Designing a minibinder against an ASCH domain

A tryptophan on a β-strand was the landmark of this site, with a phenylalanine nearby, a helix alongside and a loop bearing a glutamate just beyond. The target was an ASCH domain-containing protein from Bacillota, possibly one domain of a longer chain, and the binder was a 69-residue helical miniprotein. All structures and effects described here came from a prediction model, and real binding may differ.

Target sequence: MEHIAYCDAKEKELQSLLDGTKTMLIRGAAGRKLPHGRVNEGEVIYLLENAGSATVRARAVVSFAWFSEKLTPEASSQIVKEHIAPLKLSAAQVKRWAGKRYLCLIGLADVRVIEPFAFLRTKSMDDWICIPSIKDVMA

Starting binder: QLSRREQIIAALLRLYITQRNQLRQQSSSGNPREARRDGREMRRNHARQLRRHGRSPEARRVLRMIRSQ

Predicted complex (target, then binder):
């Protein structure tokens, strides 16, 4: 499996991943929404920003994948706050993820710029996409 | 200075402890059968992640701790 993940353009998330100050992605929801349980170490993640066109600009390799069982708000908040440094979270981002019932933490290595390419976006509003191969969705 | 692998193992240990403590609290104030089932699933998932990060002495110590619970 390969992945496409949208980075937060307002928080400059992609730049922080590229310069190494951010080494981890977080996702969370009330249920087991993607990418919960669907990411393995060694898989490739393609990265783009959530503002503008559907154009991939970078890639990384999963170095770490962890998925919670159901969390209380207190345990959820504790996990988010314990990972502020690798996640490089602003106060607004802490508020976004703290208290989510299910959390995913995805560590990244080998983050690098690649030659940009567009991909065929579905009408899904998801900010994480799991696919058998990126070639299946390249425009 | 911890290596990247040691940092991952330490993170898995902290995550395990946090969720274990939460599930133990729920067992005392909620449905104990559900809490035991969730605890087994949590332990299996953490053990799987630790095995992916090799056979270092730290990973083996954390695996032994998880299996004893």
């Amino acid at each position: 499996m390969e992945h496409i993940a949208y980075c937060d353009a307002k928080e400059k998330e992609l730049q922080s991943l590229l310069d190494g100050t951010k080494t981890m992605l977080i996702r969370g929801a009330a249920g087991r929404k993607l990418p919960h349980g669907r990411v393995n170490e060694g898989e490739v993640i393609y990265l783009l920003e959530n503002a503008g066109s559907a154009t991939v600009r970078a890639r990384a390799v999963v170095s770490f994948a962890w998925f919670s069982e159901k969390l209380t708000p207190e345990a959820s908040s504790q996990i988010v706050k314990e990972h502020i440094a690798p996640l490089k979270l602003s106060a607004a981002q802490v508020k976004r993820w703290a208290g989510k019932r299910y959390l995913c933490l995805i560590g990244l290595a080998d983050v690098r710029v690649i030659e940009p390419f567009a991909f065929l976006r579905t009408k899904s509003m998801d900010d994480w996409i799991c696919i058998p191969s990126i070639k299946d969705v390249m425009a | 200075q911890l290596s990247r692998r040691e940092q991952i193992i330490a993170a898995l240990l902290r995550l395990y402890i946090t969720q274990r403590n939460q599930l133990r609290q729920q067992s005392s104030s909620g449905n104990p059968r559900e809490a035991r089932r969730d605890g087994r699933e949590m332990r299996r998932n953490h053990a799987r992640q630790l095995r992916r990060h090799g056979r270092s002495p730290e990973a083996r110590r954390v695996l032994r701790m998880i299996r004893s619970q």

The binder's first helix lay across target F64, W66, I79 and H83 and reached the loop from S68 to T72. Its second helix faced target W66, E69, N40 and E41. Each mutant was compared with the parent sequence, meaning the best design up to that point, and its mutations were carried forward only where stated. Mutations always refer to the binder.

1. S29R changed a serine in helix 1 that had no lasting target contact, and D38A a helix 2 aspartate that grazed target E69. Predicted affinity rose, and this mutant became the parent sequence. Neither new residue held a steady contact. Removing a negative charge near E69 may have eased repulsion, although the arginine could also have contributed.

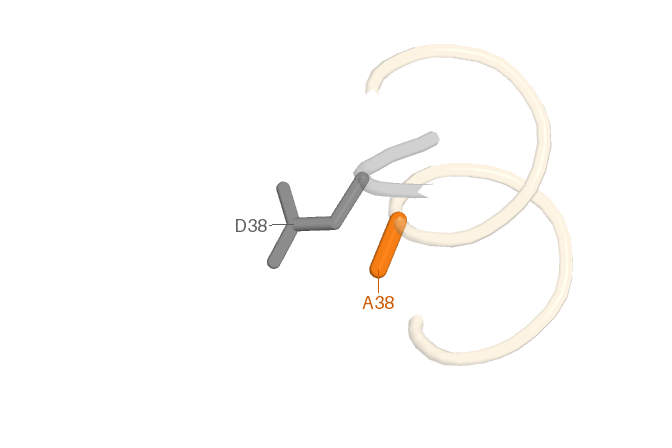
D38A, with no target residue near enough to draw; close-ups show old side chains in gray, new ones in orange and target residues in blue. Each close-up shows one of several predicted models, with close polar atoms joined by dashes; the text counts only contacts that most of the models share.

2. I8T and R52M replaced an isoleucine resting on target F64 and an arginine hydrogen-bonded to target N40. Predicted affinity fell sharply. T8 still met F64, while M52 only brushed target E41. Threonine offers an aromatic ring less nonpolar surface, and methionine cannot donate arginine's hydrogen bond, so either loss could have mattered.

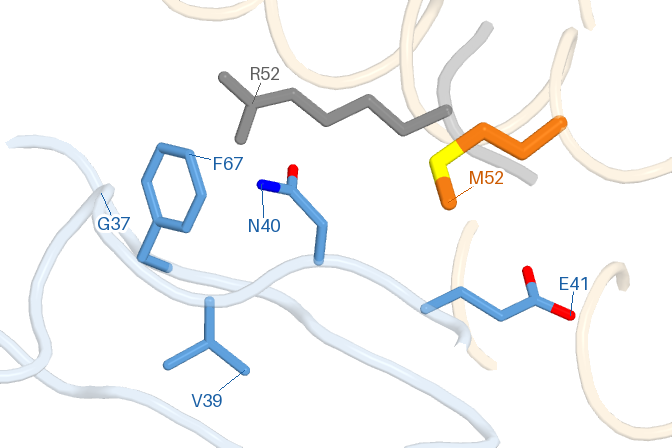
R52M with target N40, E41 and F67.

3. L15Q, T18N and Q19N altered the middle of helix 1. L15 had nestled among target W66, I79, H83 and L105, and T18 against A75 and I79. Q19 had lain along target W66, S68, E69 and L71, hydrogen-bonding to the E69 backbone. There was a large decrease in predicted affinity, and the binder could not be placed reliably. A polar amide probably suited the leucine's hydrophobic pocket poorly, and N19 may have been too short to reach the backbone.

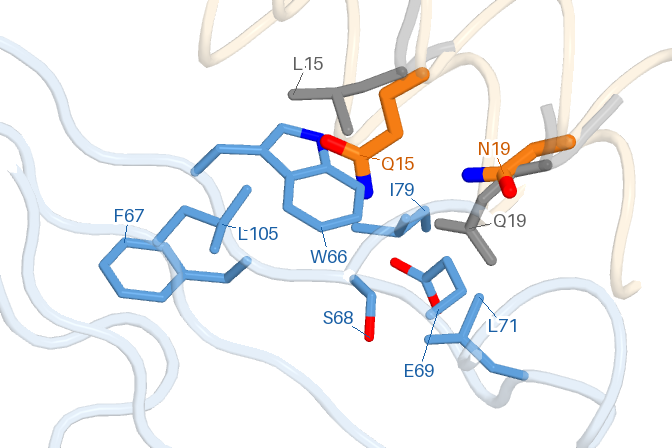
L15Q and Q19N overlaid with target W66, E69, L71, I79 and L105.

4. I8L rearranged the branching of the side chain on target F64, while M42A shortened a methionine that scarcely reached target E69. Predicted affinity decreased greatly, leaving no trustworthy model of the complex. The contacts did not readily explain so large an effect from such modest changes.

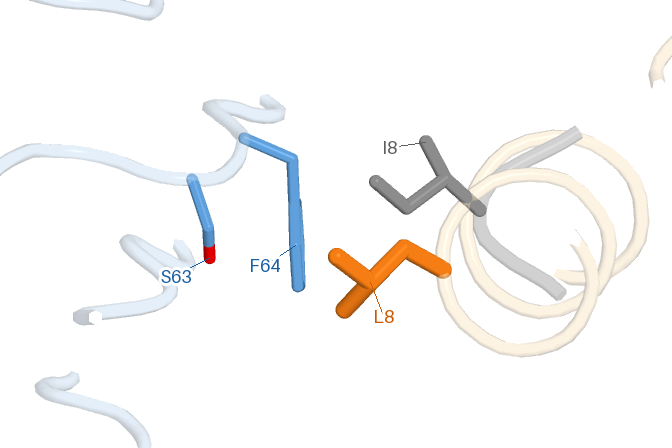
I8L beside target S63 and F64.

5. L15F, Q19H and Q22Y brought rings into helix 1. L15 had occupied the pocket beside target W66, and Q19 had bonded to the E69 backbone. Q22 had hydrogen-bonded to the backbone of target K70 and to both backbone and side chain of T72, while touching L71 and A75. The result was a steep fall in predicted affinity, with no dependable pose. Rigid rings may have crowded the site and lacked glutamine's freedom to align with the loop backbone.

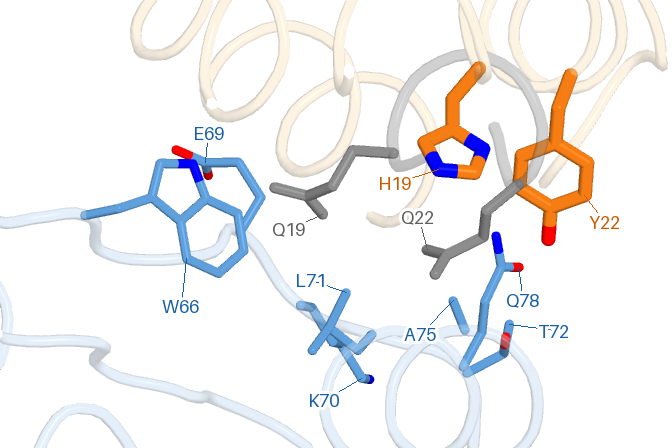
Q22Y and Q19H overlaid with target W66, E69, K70, L71 and T72.

6. A11V, M42E and H46F replaced an alanine against target F64, the methionine at the fringe of E69 and a histidine hydrogen-bonded to W66. Predicted affinity fell a long way, and the binder's position became uncertain. Phenylalanine could not preserve that hydrogen bond, and the new glutamate might have repelled target E69.

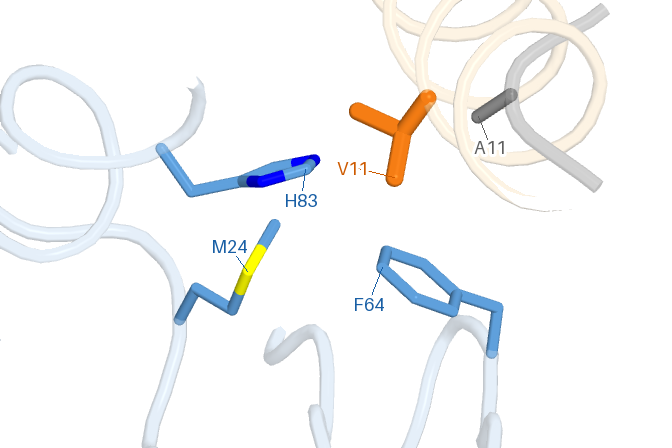
A11V near target M24, F64 and H83.

7. R5A removed an arginine with no stable target contact, Q22S shortened the glutamine bonded to target K70 and T72, and N45Q lengthened an asparagine bonded to target E69. Predicted affinity increased, and all three mutations entered the parent sequence. S22 kept the bonds to T72, while binder Q26 took over the K70 backbone. Q45 lay against target F67 and bonded to its backbone, binder Q49 bonded to the A65 backbone, and binder A38 settled against E69. Binder L12, R52 and H53 gave up contacts with target W66, N40 and E41, respectively. Better pairing of helix 2 with the strand's backbone plausibly outweighed those losses, though no mutation could be credited alone.

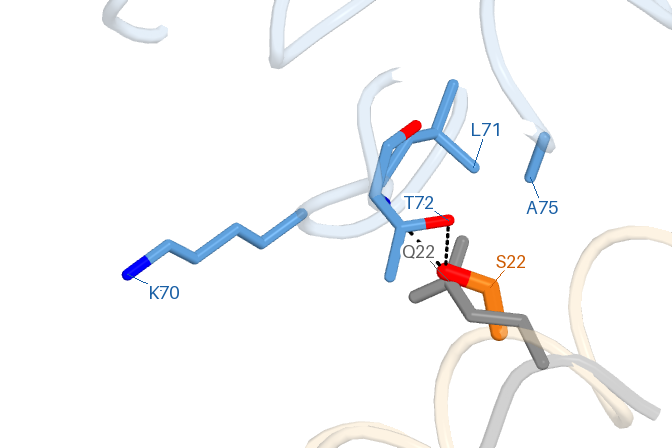
Q22S with target K70, L71, T72 and A75.

8. L15F enlarged the leucine in the pocket by target W66, while L23V and R29A trimmed residues that lightly touched K70 and T72. Predicted affinity decreased steeply. The binder adopted a different pose, with F15 against target M24 and H83, and V23 and A29 making no lasting contact. The pocket probably could not accommodate phenylalanine in the original arrangement.

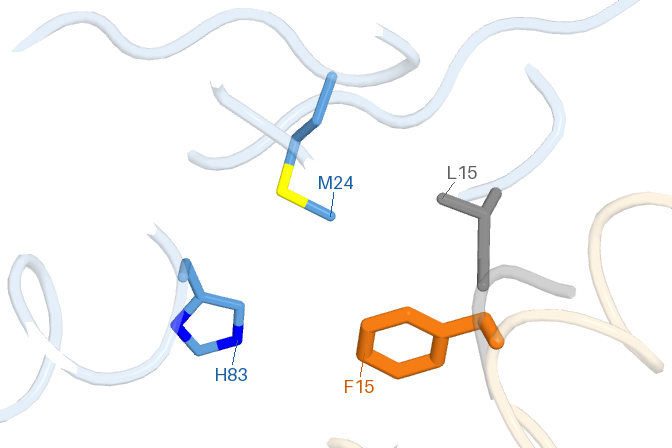
Overlay of L15F with target M24 and H83.

9. L15Q made the pocket residue polar, and Q26N shortened the glutamine that bonded to the target K70 backbone and rested on T72. A large fall in predicted affinity followed, and no reliable pose emerged. Burying an amide costs its hydrogen bonds to water, which could explain both this mutant and mutant 3. N26 may also have fallen short of K70.

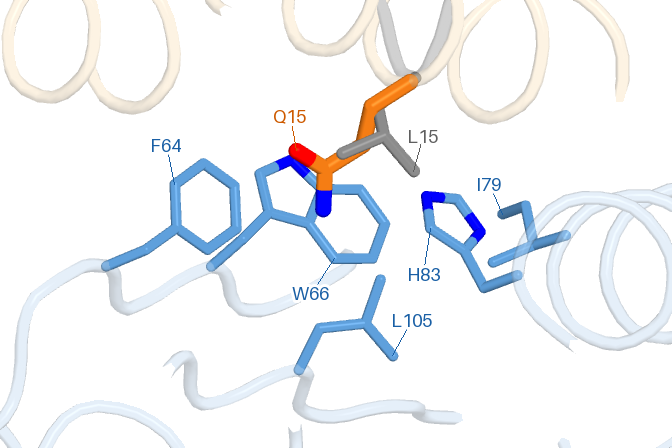
L15Q overlaid with target F64, W66, I79, H83 and L105.

10. L12E, L23G, Q25L and Q45Y were combined. L12 had leaned on target F64, L23 and Q25 had skimmed K70 and T72, and Q45 had bonded to the F67 backbone. Predicted affinity fell heavily, and the complex could not be modelled with confidence. Likely costs included a charge against F64, a helix-loosening glycine and the loss of the amide at position 45.

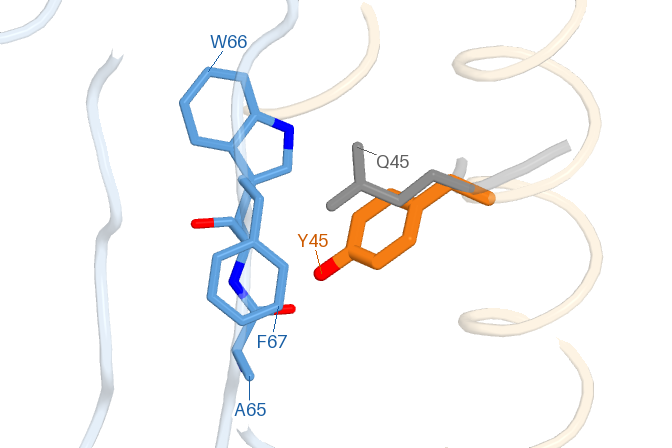
Q45Y beside target A65, W66 and F67, shown as an overlay.

11. Q19T and Q26R replaced the glutamines bonded to the backbones of target E69 and K70, and R37A removed an arginine without a steady partner. Predicted affinity decreased by a wide margin, with no convincing placement. Threonine probably lacked the reach of Q19, while arginine brought extra length and a positive charge near target K70.

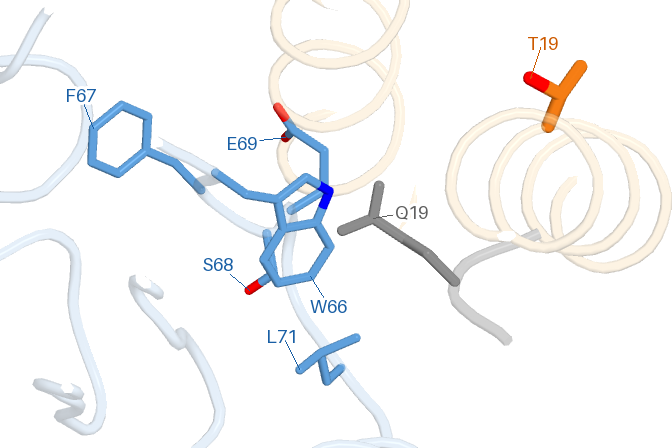
Q19T overlaid with target W66, S68, E69 and L71.

12. Q19S, Q26R and Q45S exchanged the glutamines that held the target backbone at E69, K70 and F67. Predicted affinity fell greatly, and the pose was left unresolved. Serine can form hydrogen bonds, as it did at position 22, but from positions 19 and 45 it was probably too short to span the gap.

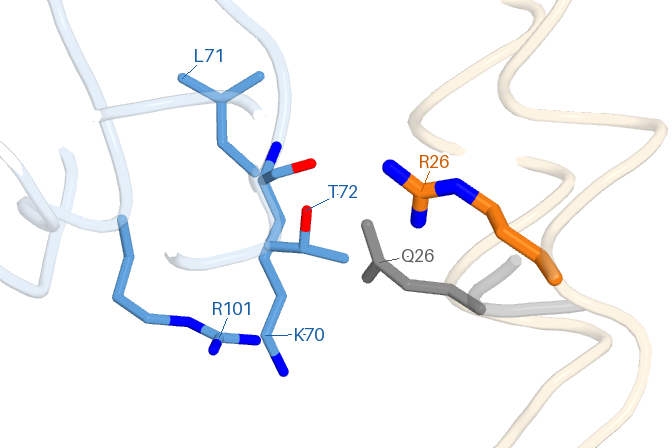
Q26R near target K70, T72 and R101, shown as an overlay.

13. T18Q, Q25Y, A38G and Q45V involved both interface helices. T18 had sat against target A75 and I79 and hydrogen-bonded to Q78. Q25 had brushed target T72, A38 had rested on E69, and Q45 had bonded to the F67 backbone. The decrease in predicted affinity was large, and no credible pose remained. Valine has no side-chain hydrogen bond to offer, glycine tends to weaken helices, and glutamine may have fitted threonine's niche poorly.

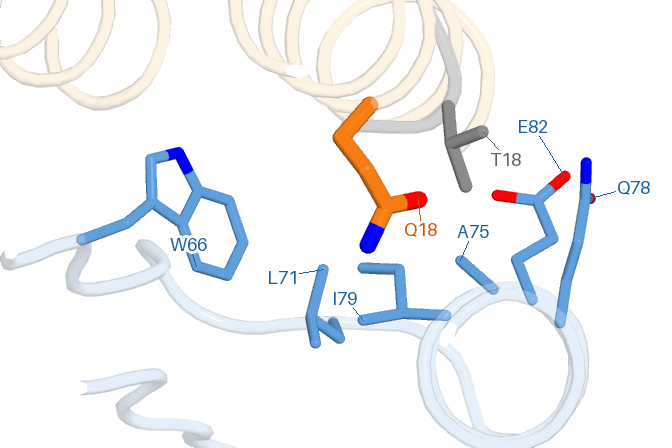
T18Q overlaid with target A75, Q78, I79 and E82.

14. R4V, R14E, Q26E and R29Y together made helix 1 much less positive. R4 had bonded to target S63 and Q26 to the K70 backbone, while R14 and R29 had grazed E82 and T72. Predicted affinity fell steeply. The binder docked differently, with V4 on target E74 and A75, E14 bonded to W66, and E26 and Y29 barely reaching target E41. Charged glutamate cannot donate a hydrogen bond as glutamine does, and E14 might have been repelled by target E82 in the original pose.

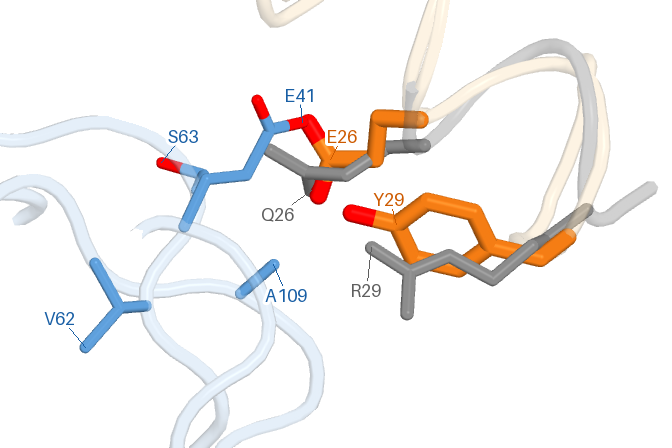
Overlay of Q26E and R29Y with target E41, S63 and A109.

15. T18H and Q26L replaced the residues hydrogen-bonded to target Q78 and the K70 backbone. Predicted affinity showed a large decrease. In the altered pose, H18 had no steady partner and L26 lay on target E82. Losing polar anchors on both the target's helix and its loop may have let the binder move.

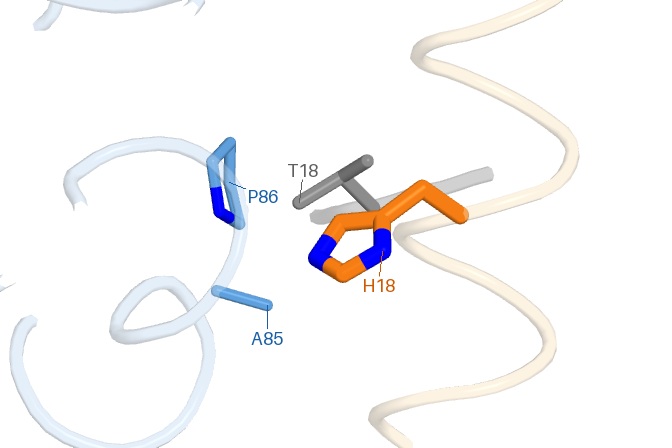
Overlay of T18H with target A85 and P86.

16. A38M and M42F added bulk near target E69, which A38 had rested against and M42 had barely reached. Predicted affinity fell substantially. M38 only grazed E69, and F42 found no lasting contact. Binder R37 gained a salt bridge to E69, and binder L12 and Q49 met target W66 and E41, but binder R4 and T18 lost their bonds to target S63 and Q78. The added bulk may have nudged the binder at the expense of helix 1.

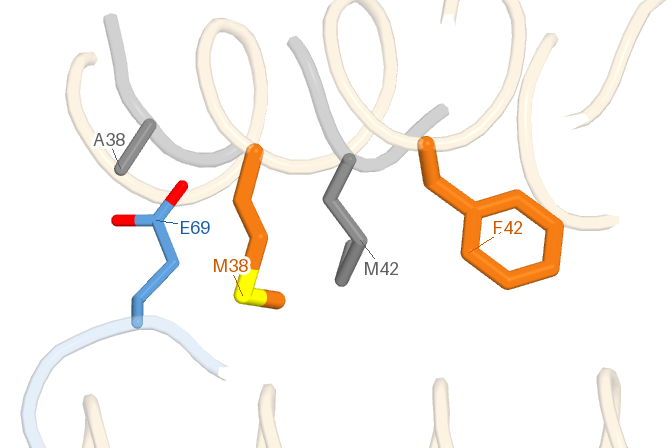
Overlay of A38M and M42F with target E69.

17. R4K, I8Q, L15S and R37Q changed the arginine bonded to target S63, the isoleucine on F64, the pocket leucine and an arginine with no steady contact. Predicted affinity decreased sharply, and the model found no reliable arrangement. Polar replacements at positions 8 and 15 probably stripped away much of the hydrophobic contact.

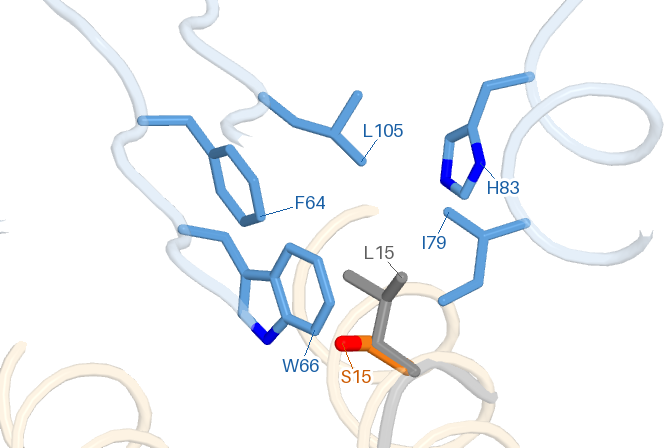
L15S overlaid with target F64, W66, I79, H83 and L105.

18. Q19S and Q45S shortened the glutamines bonded to the target E69 and F67 backbones. M42A trimmed the methionine skimming E69, and H53Y replaced a histidine bonded to target E41. Predicted affinity again fell far, without a dependable pose. The same pair of serines appeared in mutant 12, consistent with a need for reach at one or both positions.

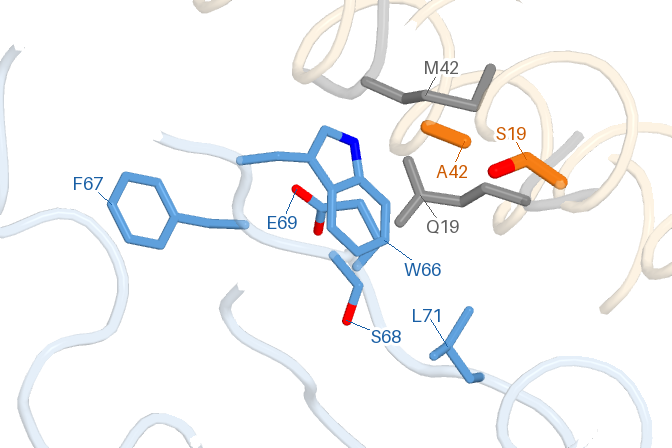
Q19S and M42A with target W66, S68, E69 and L71.

19. A11N, I17R and V62L changed residues that had no steady target contact in the parent sequence, the last in helix 3. E41R reversed the charge of the binder glutamate lying against target E69. Predicted affinity rose, and these mutations were kept. N11 lay against target H83 and hydrogen-bonded to it, and R41 formed a salt bridge with E69 despite approaching the positive target R32. R17 and L62 remained without partners. Binder Q19 and Q45 gained contact with target W66, while the bonds from binder R4 to S63 and from S22 to the T72 side chain lapsed, as did T18's packing against Q78. Turning repulsion into attraction probably helped, as may the bond to H83, but their shares could not be separated.

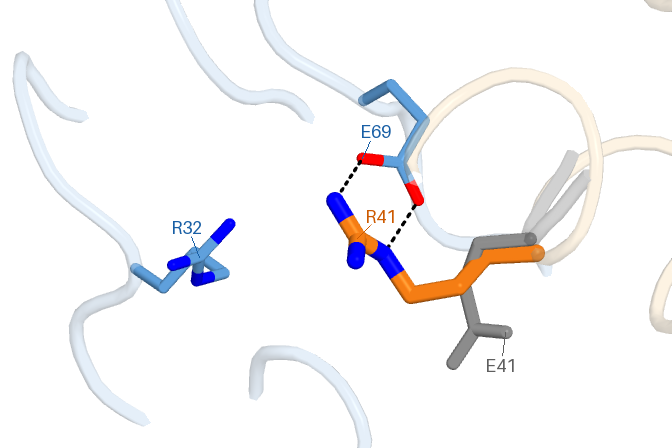
E41R with target R32 and E69.

Mutant 19 was the best design overall, with a confidently modelled interface and a predicted affinity far above that of the starting binder. It carried R5A, A11N, I17R, Q22S, S29R, D38A, E41R, N45Q and V62L.

Final binder: QLSRAEQIIANLLRLYRTQRNSLRQQSSRGNPREARRAGRRMRRQHARQLRRHGRSPEARRLLRMIRSQ

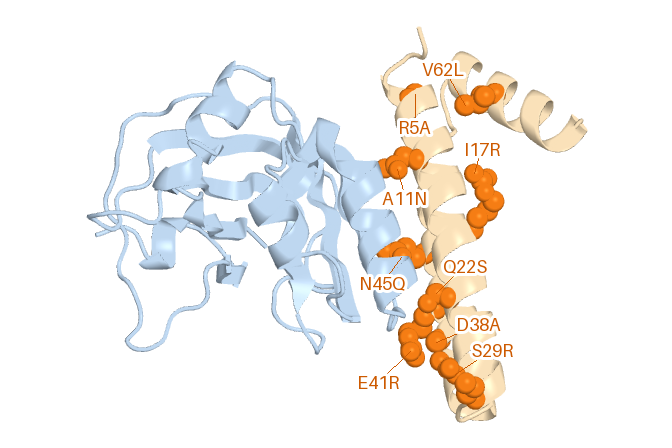
The final complex, with the target pale blue, the binder pale orange and side chains that differ from the start as orange spheres.

Because every mutant combined mutations, the preferences of individual positions remained inferences. The predictions favored a hydrophobic center on helix 1: leucine at binder position 15 among target W66, I79, H83 and L105, with I8 and L12 covering target F64. Beside it, they favored a compact threonine at 18 for target A75, Q78 and I79, and accommodated an asparagine at 11 for H83.

Around that center, the predictions favored neutral polar side chains of the right length to bond to the target's backbone: glutamines at 19, 26, 45 and 49 for E69, K70, F67 and A65, and serine at 22 for T72. They also favored positive charge facing the target's glutamates, with binder R41 at E69 and binder R52, joined by H53, at target E41, plus a small alanine at 38. The changes to avoid, on these predictions, were polar or aromatic residues at 15, replacement of I8 or T18, loss of the glutamines at 19, 26 and 45, and acidic or bulky hydrophobic side chains next to target E69.